# Substitutions in a nanobody designed against a Fibrobacter protein phosphatase

Target, a protein phosphatase from Fibrobacter sp.: MTLKNFSWVLPGKLAGSDIPGRYSSEPDDVRSDLQKMQSEGIAYLVSLEKPEGPIEEICTELGIEWNYFPIQDFKVPENGEKFLALIKQIITAFESGKPVCIHCYAGIGRTGLVLSCVFGYYFSLKASSAIAAVRRNRAALDTPEQECFVKDFLSSYEY

Starting nanobody (VHH), numbered sequentially: QVQLQESGGGLVQAGGSLRLSCAASGSIAGASALGWYRQAPGKLRELVAAILSDGLTLYADSVKGRFTISRDNAKNTVYLQMNSLKAEDTAVYYCNALFYRGGRRYKYWGQGTQVTVSS

Predicted structure:
Amino acid sequence: MTLKNFSWVLPGKLAGSDIPGRYSSEPDDVRSDLQKMQSEGIAYLVSLEKPEGPIEEICTELGIEWNYFPIQDFKVPENGEKFLALIKQIITAFESGKPVCIHCYAGIGRTGLVLSCVFGYYFSLKASSAIAAVRRNRAALDTPEQECFVKDFLSSYEY
Amino acid sequence: QVQLQESGGGLVQAGGSLRLSCAASGSIAGASALGWYRQAPGKLRELVAAILSDGLTLYADSVKGRFTISRDNAKNTVYLQMNSLKAEDTAVYYCNALFYRGGRRYKYWGQGTQVTVSS
């Protein structure tokens, strides 16, 4: 089973998934997972945890821009300025016609954190609304610390 | 610069309906999001409904199935159809337009229209 947990939160622009190669790290199986993302139209992939195998090479072959932004499992981003830059990069990508997928391991905690922050920042929503919007389409956020991070991040940019 | 003007508010009996309109002074076709917010006395402003640039709609849980947001780009107007109104829906309703241009967010608000639901 490839990409067991793929779904759009903003159709044609922003999606989440579990880690490519989650159920098999063989290069052909990692490639098959990325090919399914490509078939959905994904052109920009943010890895919050590095997939096994030759991820960058396969993404290059498939025309998928790869961005590695590590967040430890069950944790939150450590650098606010770098995280804001990531959010803006994601928005720039899908606004320029490059649909974006975010993944961690299971596609829930860290992926949900980033998706909620992108969605809330882009649409100027407070955390409760952004999280609820993401949760319409997928399970999101593993820990109270992750929820607090989303709240703190979005309230810094609420107007 | 976009200016927003709400209309259609008023006094209505519980169970009744109202349709709010929001007229924009400029084009809303390029908006990233259009929304309706509300604020009751002593409470924080809350999102009621939003329509996103790709047509996706969002609703607060308290209004799902009762309220419908829509837009008419030719008339530069956003609507909120409110059915099965409850006393808890009493609030000032604000129209909102959001534009994302050149890495900046531009947020415009209307003056608000009062909705009062009597029992």

All structures and binding effects were predicted by computation, and none was measured experimentally.

## Step 1: S32A+L98P

For the S32A+L98P variant, predicted affinity fell sharply relative to the starting nanobody, which remained the working design. Ser32 in CDR1 had only grazed target Tyr122 and Phe123, while Leu98 in CDR3 had packed against Phe123. The variant could not be placed reliably on the target. Proline may have distorted the base of CDR3, but its effect was not separated from the loss of the serine hydroxyl.

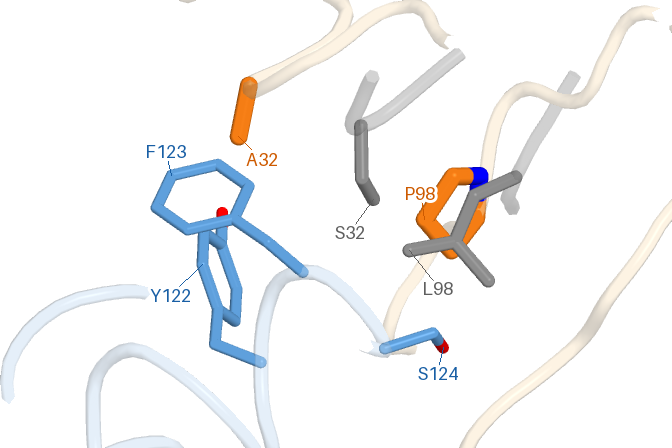
L98P and S32A near target Tyr122, Phe123 and Ser124, with old side chains gray, new ones orange and target residues blue. Only one of the repeated predictions is pictured each time, with dashes for its possible hydrogen bonds; the text follows the consensus of the predictions, so the two can differ.

## Step 2: L56Y+Y100M

The binder with L56Y+Y100M was expected to bind far less avidly than the working design and was set aside. Leu56 in CDR2 had lightly touched target Leu10, Pro11 and Arg136, and Tyr100 in CDR3 had rested on the target's helical Ile91 and Tyr122. No dependable complex emerged. Flexible methionine may have been a poor replacement for a flat ring, although the bulkier residue at 56 could also have contributed.

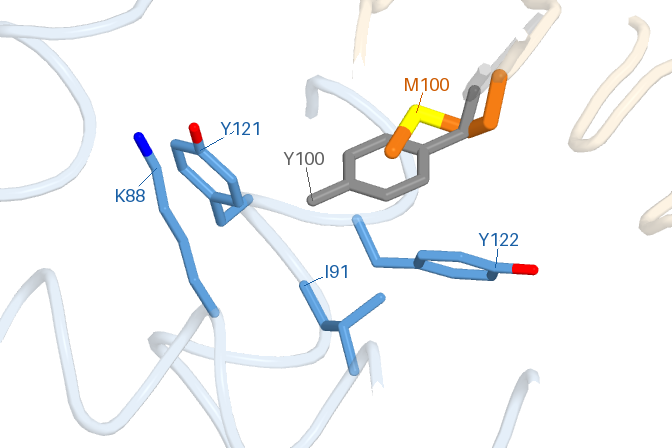
Y100M, laid onto the earlier design's pose, with target Lys88, Ile91, Tyr121 and Tyr122.

## Step 3: L58I+Y100I

The predicted outcome of L58I+Y100I for engagement of the target was a large loss, and the pair was rejected. Leu58 in CDR2 had packed against target Phe119, and Tyr100 against target Ile91 and Tyr122. The variant's binding mode was uncertain. Both new side chains were hydrophobic but branched close to the backbone, suggesting that shape mattered at one or both sites.

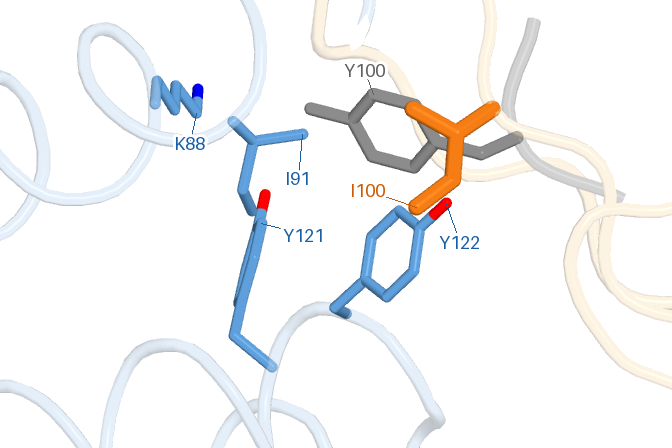
Y100I with target Lys88, Ile91, Tyr121 and Tyr122.

## Step 4: L52R

The L52R variant was predicted to bind much more weakly than the working design and was not kept. Leu52 in CDR2 had lain against target Phe123, and with arginine the model found no convincing arrangement. A long, charged side chain probably fitted badly where a compact hydrocarbon had covered the aromatic ring.

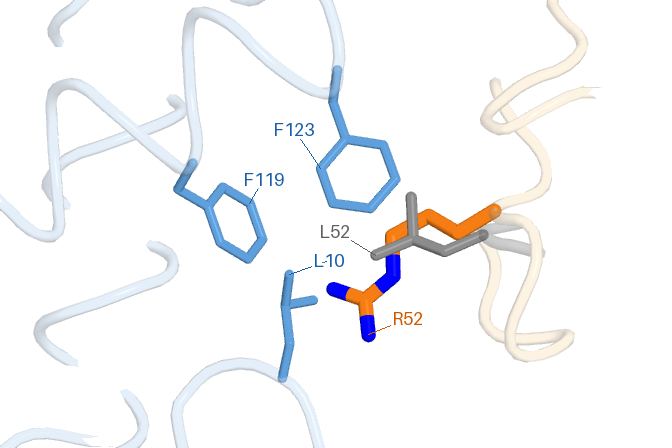
L52R with target Leu10, Phe119 and Phe123.

## Step 5: L52G+L98W

L52G+L98W pushed predicted binding steeply downward and was discarded. Both binder leucines had packed on target Phe123, and the variant had no well-defined position on the target. Glycine could have left a cavity beside the ring, and tryptophan could have crowded it, but neither was examined alone.

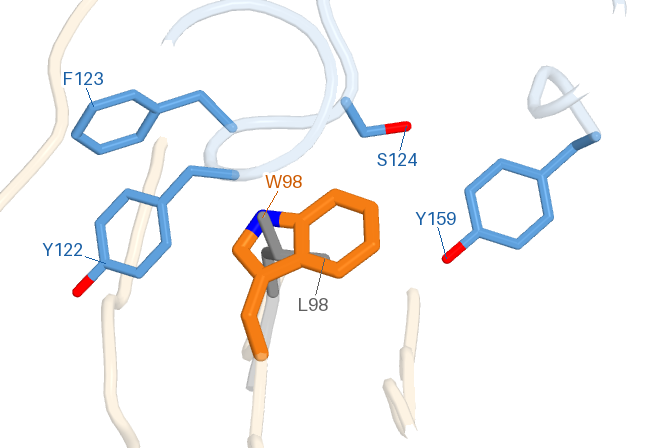
L98W with target Tyr122, Phe123, Ser124 and Tyr159.

## Step 6: Y100V

For the Y100V variant, computed affinity fell relative to the working design, which was retained. Tyrosine had spanned target Ile91 and Tyr122, whereas valine gave no trustworthy complex. This single substitution showed that position 100 mattered in its own right, probably because a small aliphatic group could not cover the same surface as the ring.

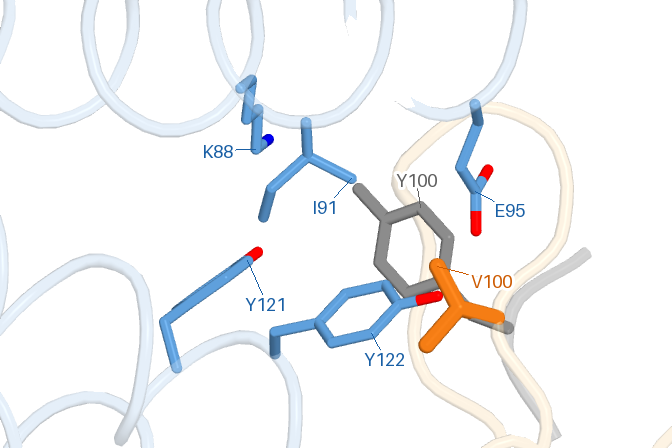
Y100V with target Lys88, Ile91, Glu95, Tyr121 and Tyr122.

## Step 7: R105K

The binder with R105K was expected to bind about as avidly as the working design, so arginine stayed. Arg105 in CDR3 had hydrogen-bonded to the backbones of target Tyr121 and Tyr157 and packed on Tyr121. Lysine kept only the bond to Tyr121 but added one to target Ser124, while binder Asp54 gained contact with target Pro11. Either long, positively charged donor appeared to suit this site.

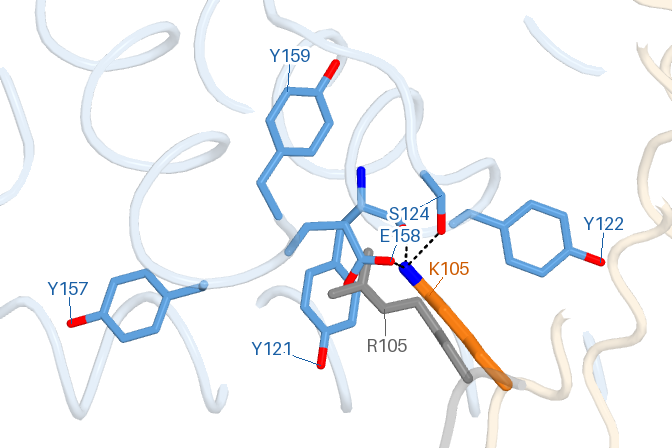
R105K with target Tyr121, Tyr122, Ser124, Tyr157, Glu158 and Tyr159.

## Step 8: K107Q

The predicted outcome of K107Q for engagement of the target was an improvement, and the variant became the working design. Lys107 in CDR3 had hydrogen-bonded to target Ser124 and the backbone of Tyr159. Neutral glutamine kept only the Ser124 bond, and the nanobody shifted. Binder Ser32 gained a hydrogen bond to target Glu95, and binder Tyr37 and Leu47 packed on target Leu125 and Phe123, respectively. Binder Leu52 lost its packing on Phe123, as did Arg105 on target Tyr121. The benefit may have come from this repositioning, since the local contacts did not explain it.

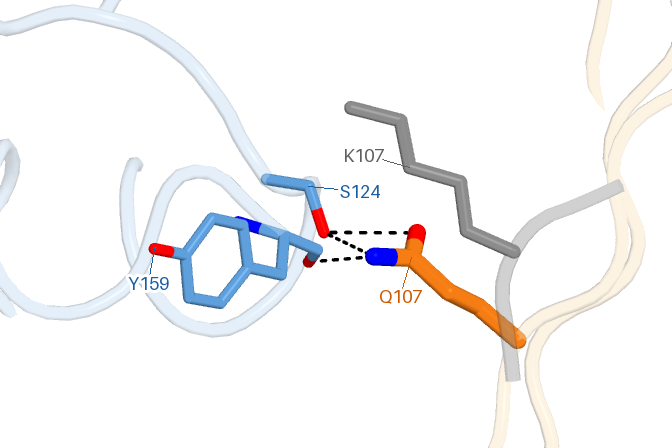
K107Q with target Ser124 and Tyr159.

## Step 9: D54W+L98A

The D54W+L98A variant was predicted to bind more avidly than the working design and replaced it, carrying K107Q along. Asp54 in CDR2 had formed a salt bridge with target Lys13. Tryptophan instead packed against Leu10 and Lys13 on a target strand and Phe94 and Tyr122 on its helices. Binder Ala98 only brushed target Phe123 and Ser124, giving up leucine's packing on Phe123.

The nanobody shifted again. Its Ser32 traded the bond to target Glu95 for packing and a backbone hydrogen bond at Tyr122, its Ala33 settled on Phe123, and its Tyr37 lost contacts with Phe123 and Leu125. The broad indole ring plausibly repaid the lost salt bridge, and alanine may have allowed the shift, but neither could be credited alone.

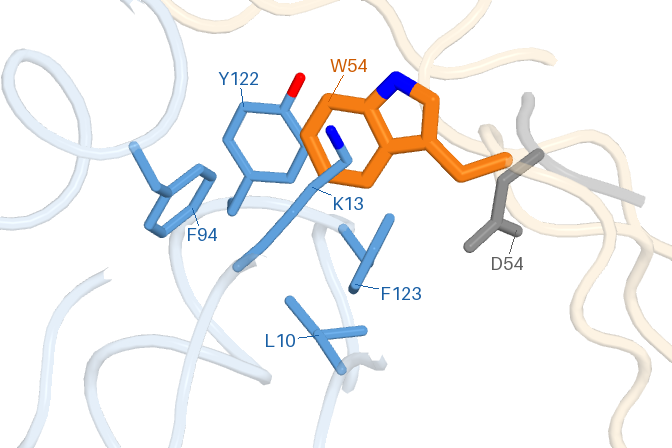
D54W, with the old binder laid onto the new pose, beside target Leu10, Lys13, Phe94, Tyr122 and Phe123.

## Step 10: S32T

S32T left predicted binding essentially level and was not adopted. Threonine preserved serine's packing on target Tyr122 and its hydrogen bond to that residue's backbone, and also reached target Phe123. Elsewhere, binder Arg105 gained a bond to the backbone of target Tyr121, and binder Leu58 lost contact with target Ala133. The site apparently accepted either small hydroxyl-bearing residue.

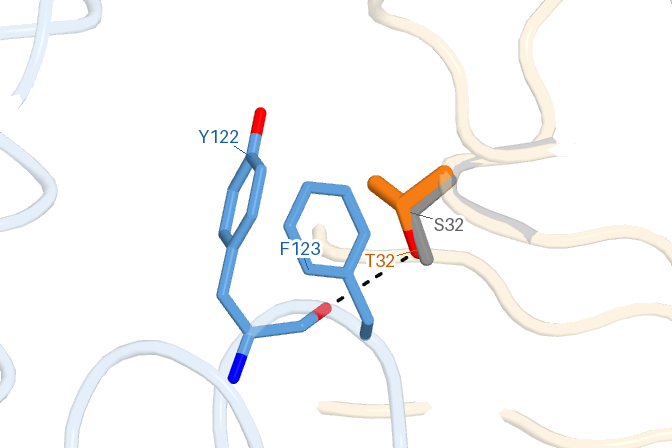
S32T with target Tyr122 and Phe123.

## Step 11: L52M

For the L52M variant, predicted affinity fell sharply, and the working design was unchanged. Binder Leu52 by then packed against both Phe119 and Phe123 of the target, and methionine left the complex poorly determined. Because even this hydrophobic replacement was disfavored, as arginine had been, the site seemed to depend on leucine's branched shape as well as its nonpolar character.

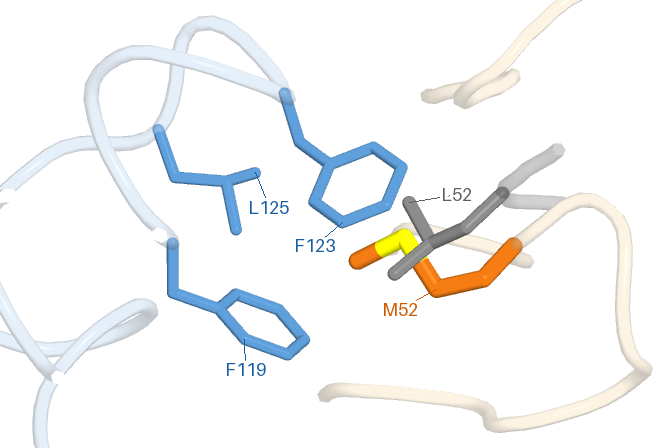
L52M with target Phe119, Phe123 and Leu125.

## Step 12: S53K

The binder with S53K was expected to bind more avidly and became the working design. Ser53 in CDR2 had made only glancing contact with target Tyr122 and Phe123. Lysine did likewise and also approached target Glu95, without forming a salt bridge. Binder Arg105 gained a bond to the backbone of target Tyr121 and binder Leu58 lost target Ala133, but the same exchange had brought no benefit with S32T. The contacts thus gave no clear explanation, although longer-range attraction to Glu95 was possible.

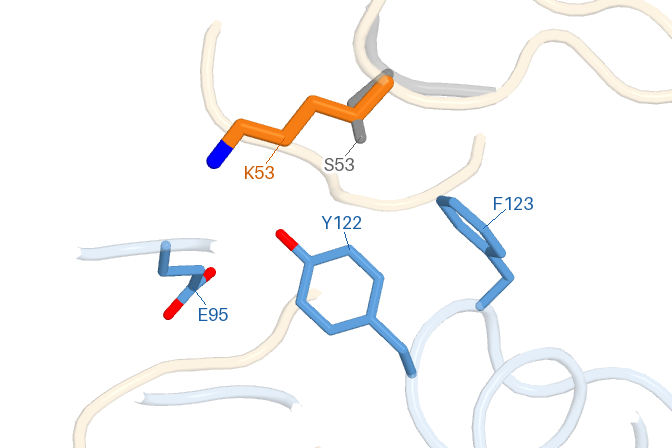
S53K with target Glu95, Tyr122 and Phe123.

## Step 13: Y100W

The predicted outcome of Y100W for engagement of the target was a large loss, so tyrosine was kept. Tyr100 had packed on target Ile91, Tyr121 and Tyr122, and tryptophan extended this to Lys88 and Glu95. Binder Lys53 gained a salt bridge with Glu95 and binder Tyr37 a bond to the backbone of target Ser124, while the backbone of binder Gly103 lost its bond to Lys88. The larger ring may have displaced CDR3, but the mostly added contacts did not account for so large a decline.

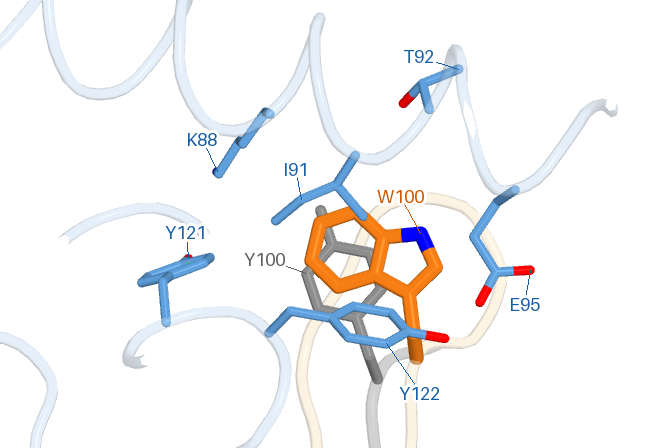
Y100W with target Lys88, Ile91, Thr92, Glu95, Tyr121 and Tyr122.

## Step 14: L52V+L58Y

The L52V+L58Y variant was predicted to bind far less avidly than the working design and was dropped. Binder Leu52 had packed on target Phe119 and Phe123, and binder Leu58 on target Leu125. No credible binding geometry was obtained. Valine may have been too short to reach both rings, consistent with the earlier sensitivity of position 52, though a penalty from tyrosine at 58 could not be excluded.

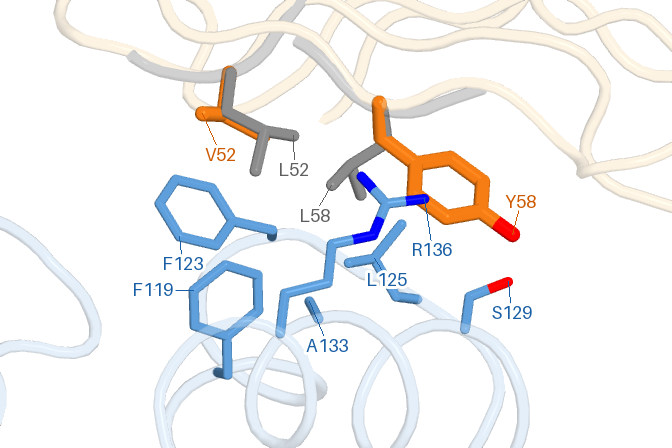
L58Y and L52V, laid onto the earlier design's pose, with target Phe119, Phe123, Leu125, Ser129, Ala133 and Arg136.

## Step 15: S32Y+Y59F

S32Y+Y59F drove predicted binding far downward and was not carried forward. Binder Ser32 had nestled against target Tyr122 and bonded to its backbone, while Tyr59 in CDR2 had bonded through its own backbone to target Arg136. The variant's placement was unresolved. Since phenylalanine could in principle preserve a backbone bond, crowding at position 32 seemed the likelier cause, although it was not isolated.

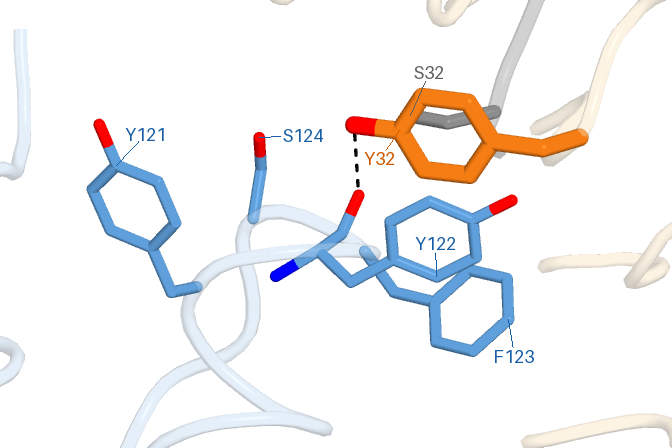
S32Y with target Tyr121, Tyr122, Phe123 and Ser124.

## Step 16: K53I+R105V

For the K53I+R105V variant, computed affinity fell sharply, and the working design stood. Ile53 packed on target Tyr122, which lysine had only skimmed, but removed the positive charge near target Glu95. Val105 packed on target Ser124 and lost arginine's packing and backbone hydrogen bonds at target Tyr121 and Tyr157. New bonds from binder Gly103 to Tyr121 and Gln107 to Ser124 evidently did not compensate. Losing the long donor at 105 was a plausible cause, but position 53 may have shared in the decline.

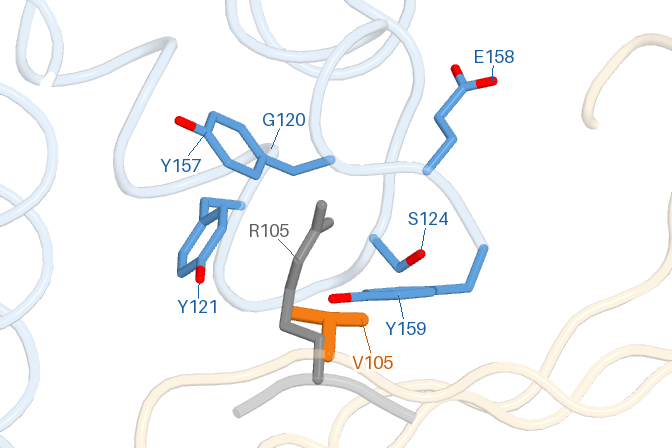
R105V with target Gly120, Tyr121, Ser124, Tyr157, Glu158 and Tyr159.

## Final design: S53K+D54W+L98A+K107Q

The best design was that of step 12. It was predicted to bind far better than the starting nanobody, and its interface was modelled with confidence.

Final sequence: QVQLQESGGGLVQAGGSLRLSCAASGSIAGASALGWYRQAPGKLRELVAAILKWGLTLYADSVKGRFTISRDNAKNTVYLQMNSLKAEDTAVYYCNAAFYRGGRRYQYWGQGTQVTVSS

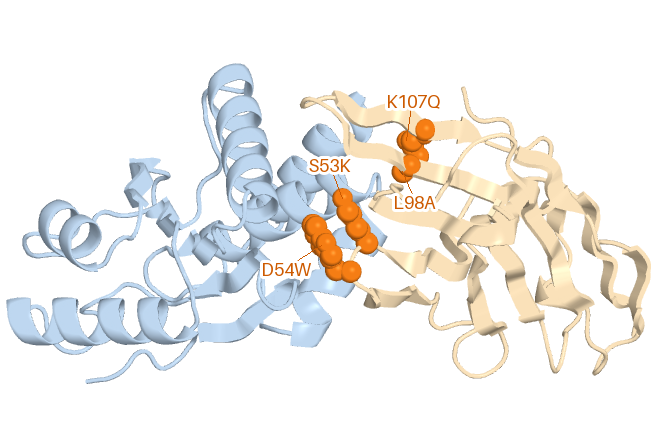
The final complex, with the target pale blue, the binder pale orange and side chains that differ from the start shown as orange spheres.

## What the predictions favored

The interface centered on the target's aromatic helical stretch of Phe119, Tyr121, Tyr122 and Phe123. The predictions favored binder leucine at 52 against Phe119 and Phe123, and tyrosine at 100 against Ile91, Tyr121 and Tyr122. Serine or threonine suited binder position 32, bonding to the Tyr122 backbone, with Ala33 alongside on Phe123. Tryptophan at 54, covering target Leu10, Lys13, Phe94 and Tyr122, was favored together with alanine at 98.

Around this core, binder Leu56 packed on target Leu10 and Phe119, and binder Leu58 on target Leu125. The backbones of binder Arg45, Tyr59 and Gly103 bonded to target Lys126, Arg136 and Lys88, respectively. The predictions favored arginine or lysine at binder position 105 to reach the target backbone at Tyr121, glutamine over lysine at 107 beside Ser124, and lysine over serine at 53 near Glu95.

They argued most clearly against replacing binder Leu52 or Tyr100, even with similar residues. Proline or tryptophan at 98, tyrosine at 32 and valine at 105 also appeared best avoided, though each was seen only in combination. Overall, the predictions favored a close match of side-chain shape to the aromatic patch over added bulk or additional contacts alone.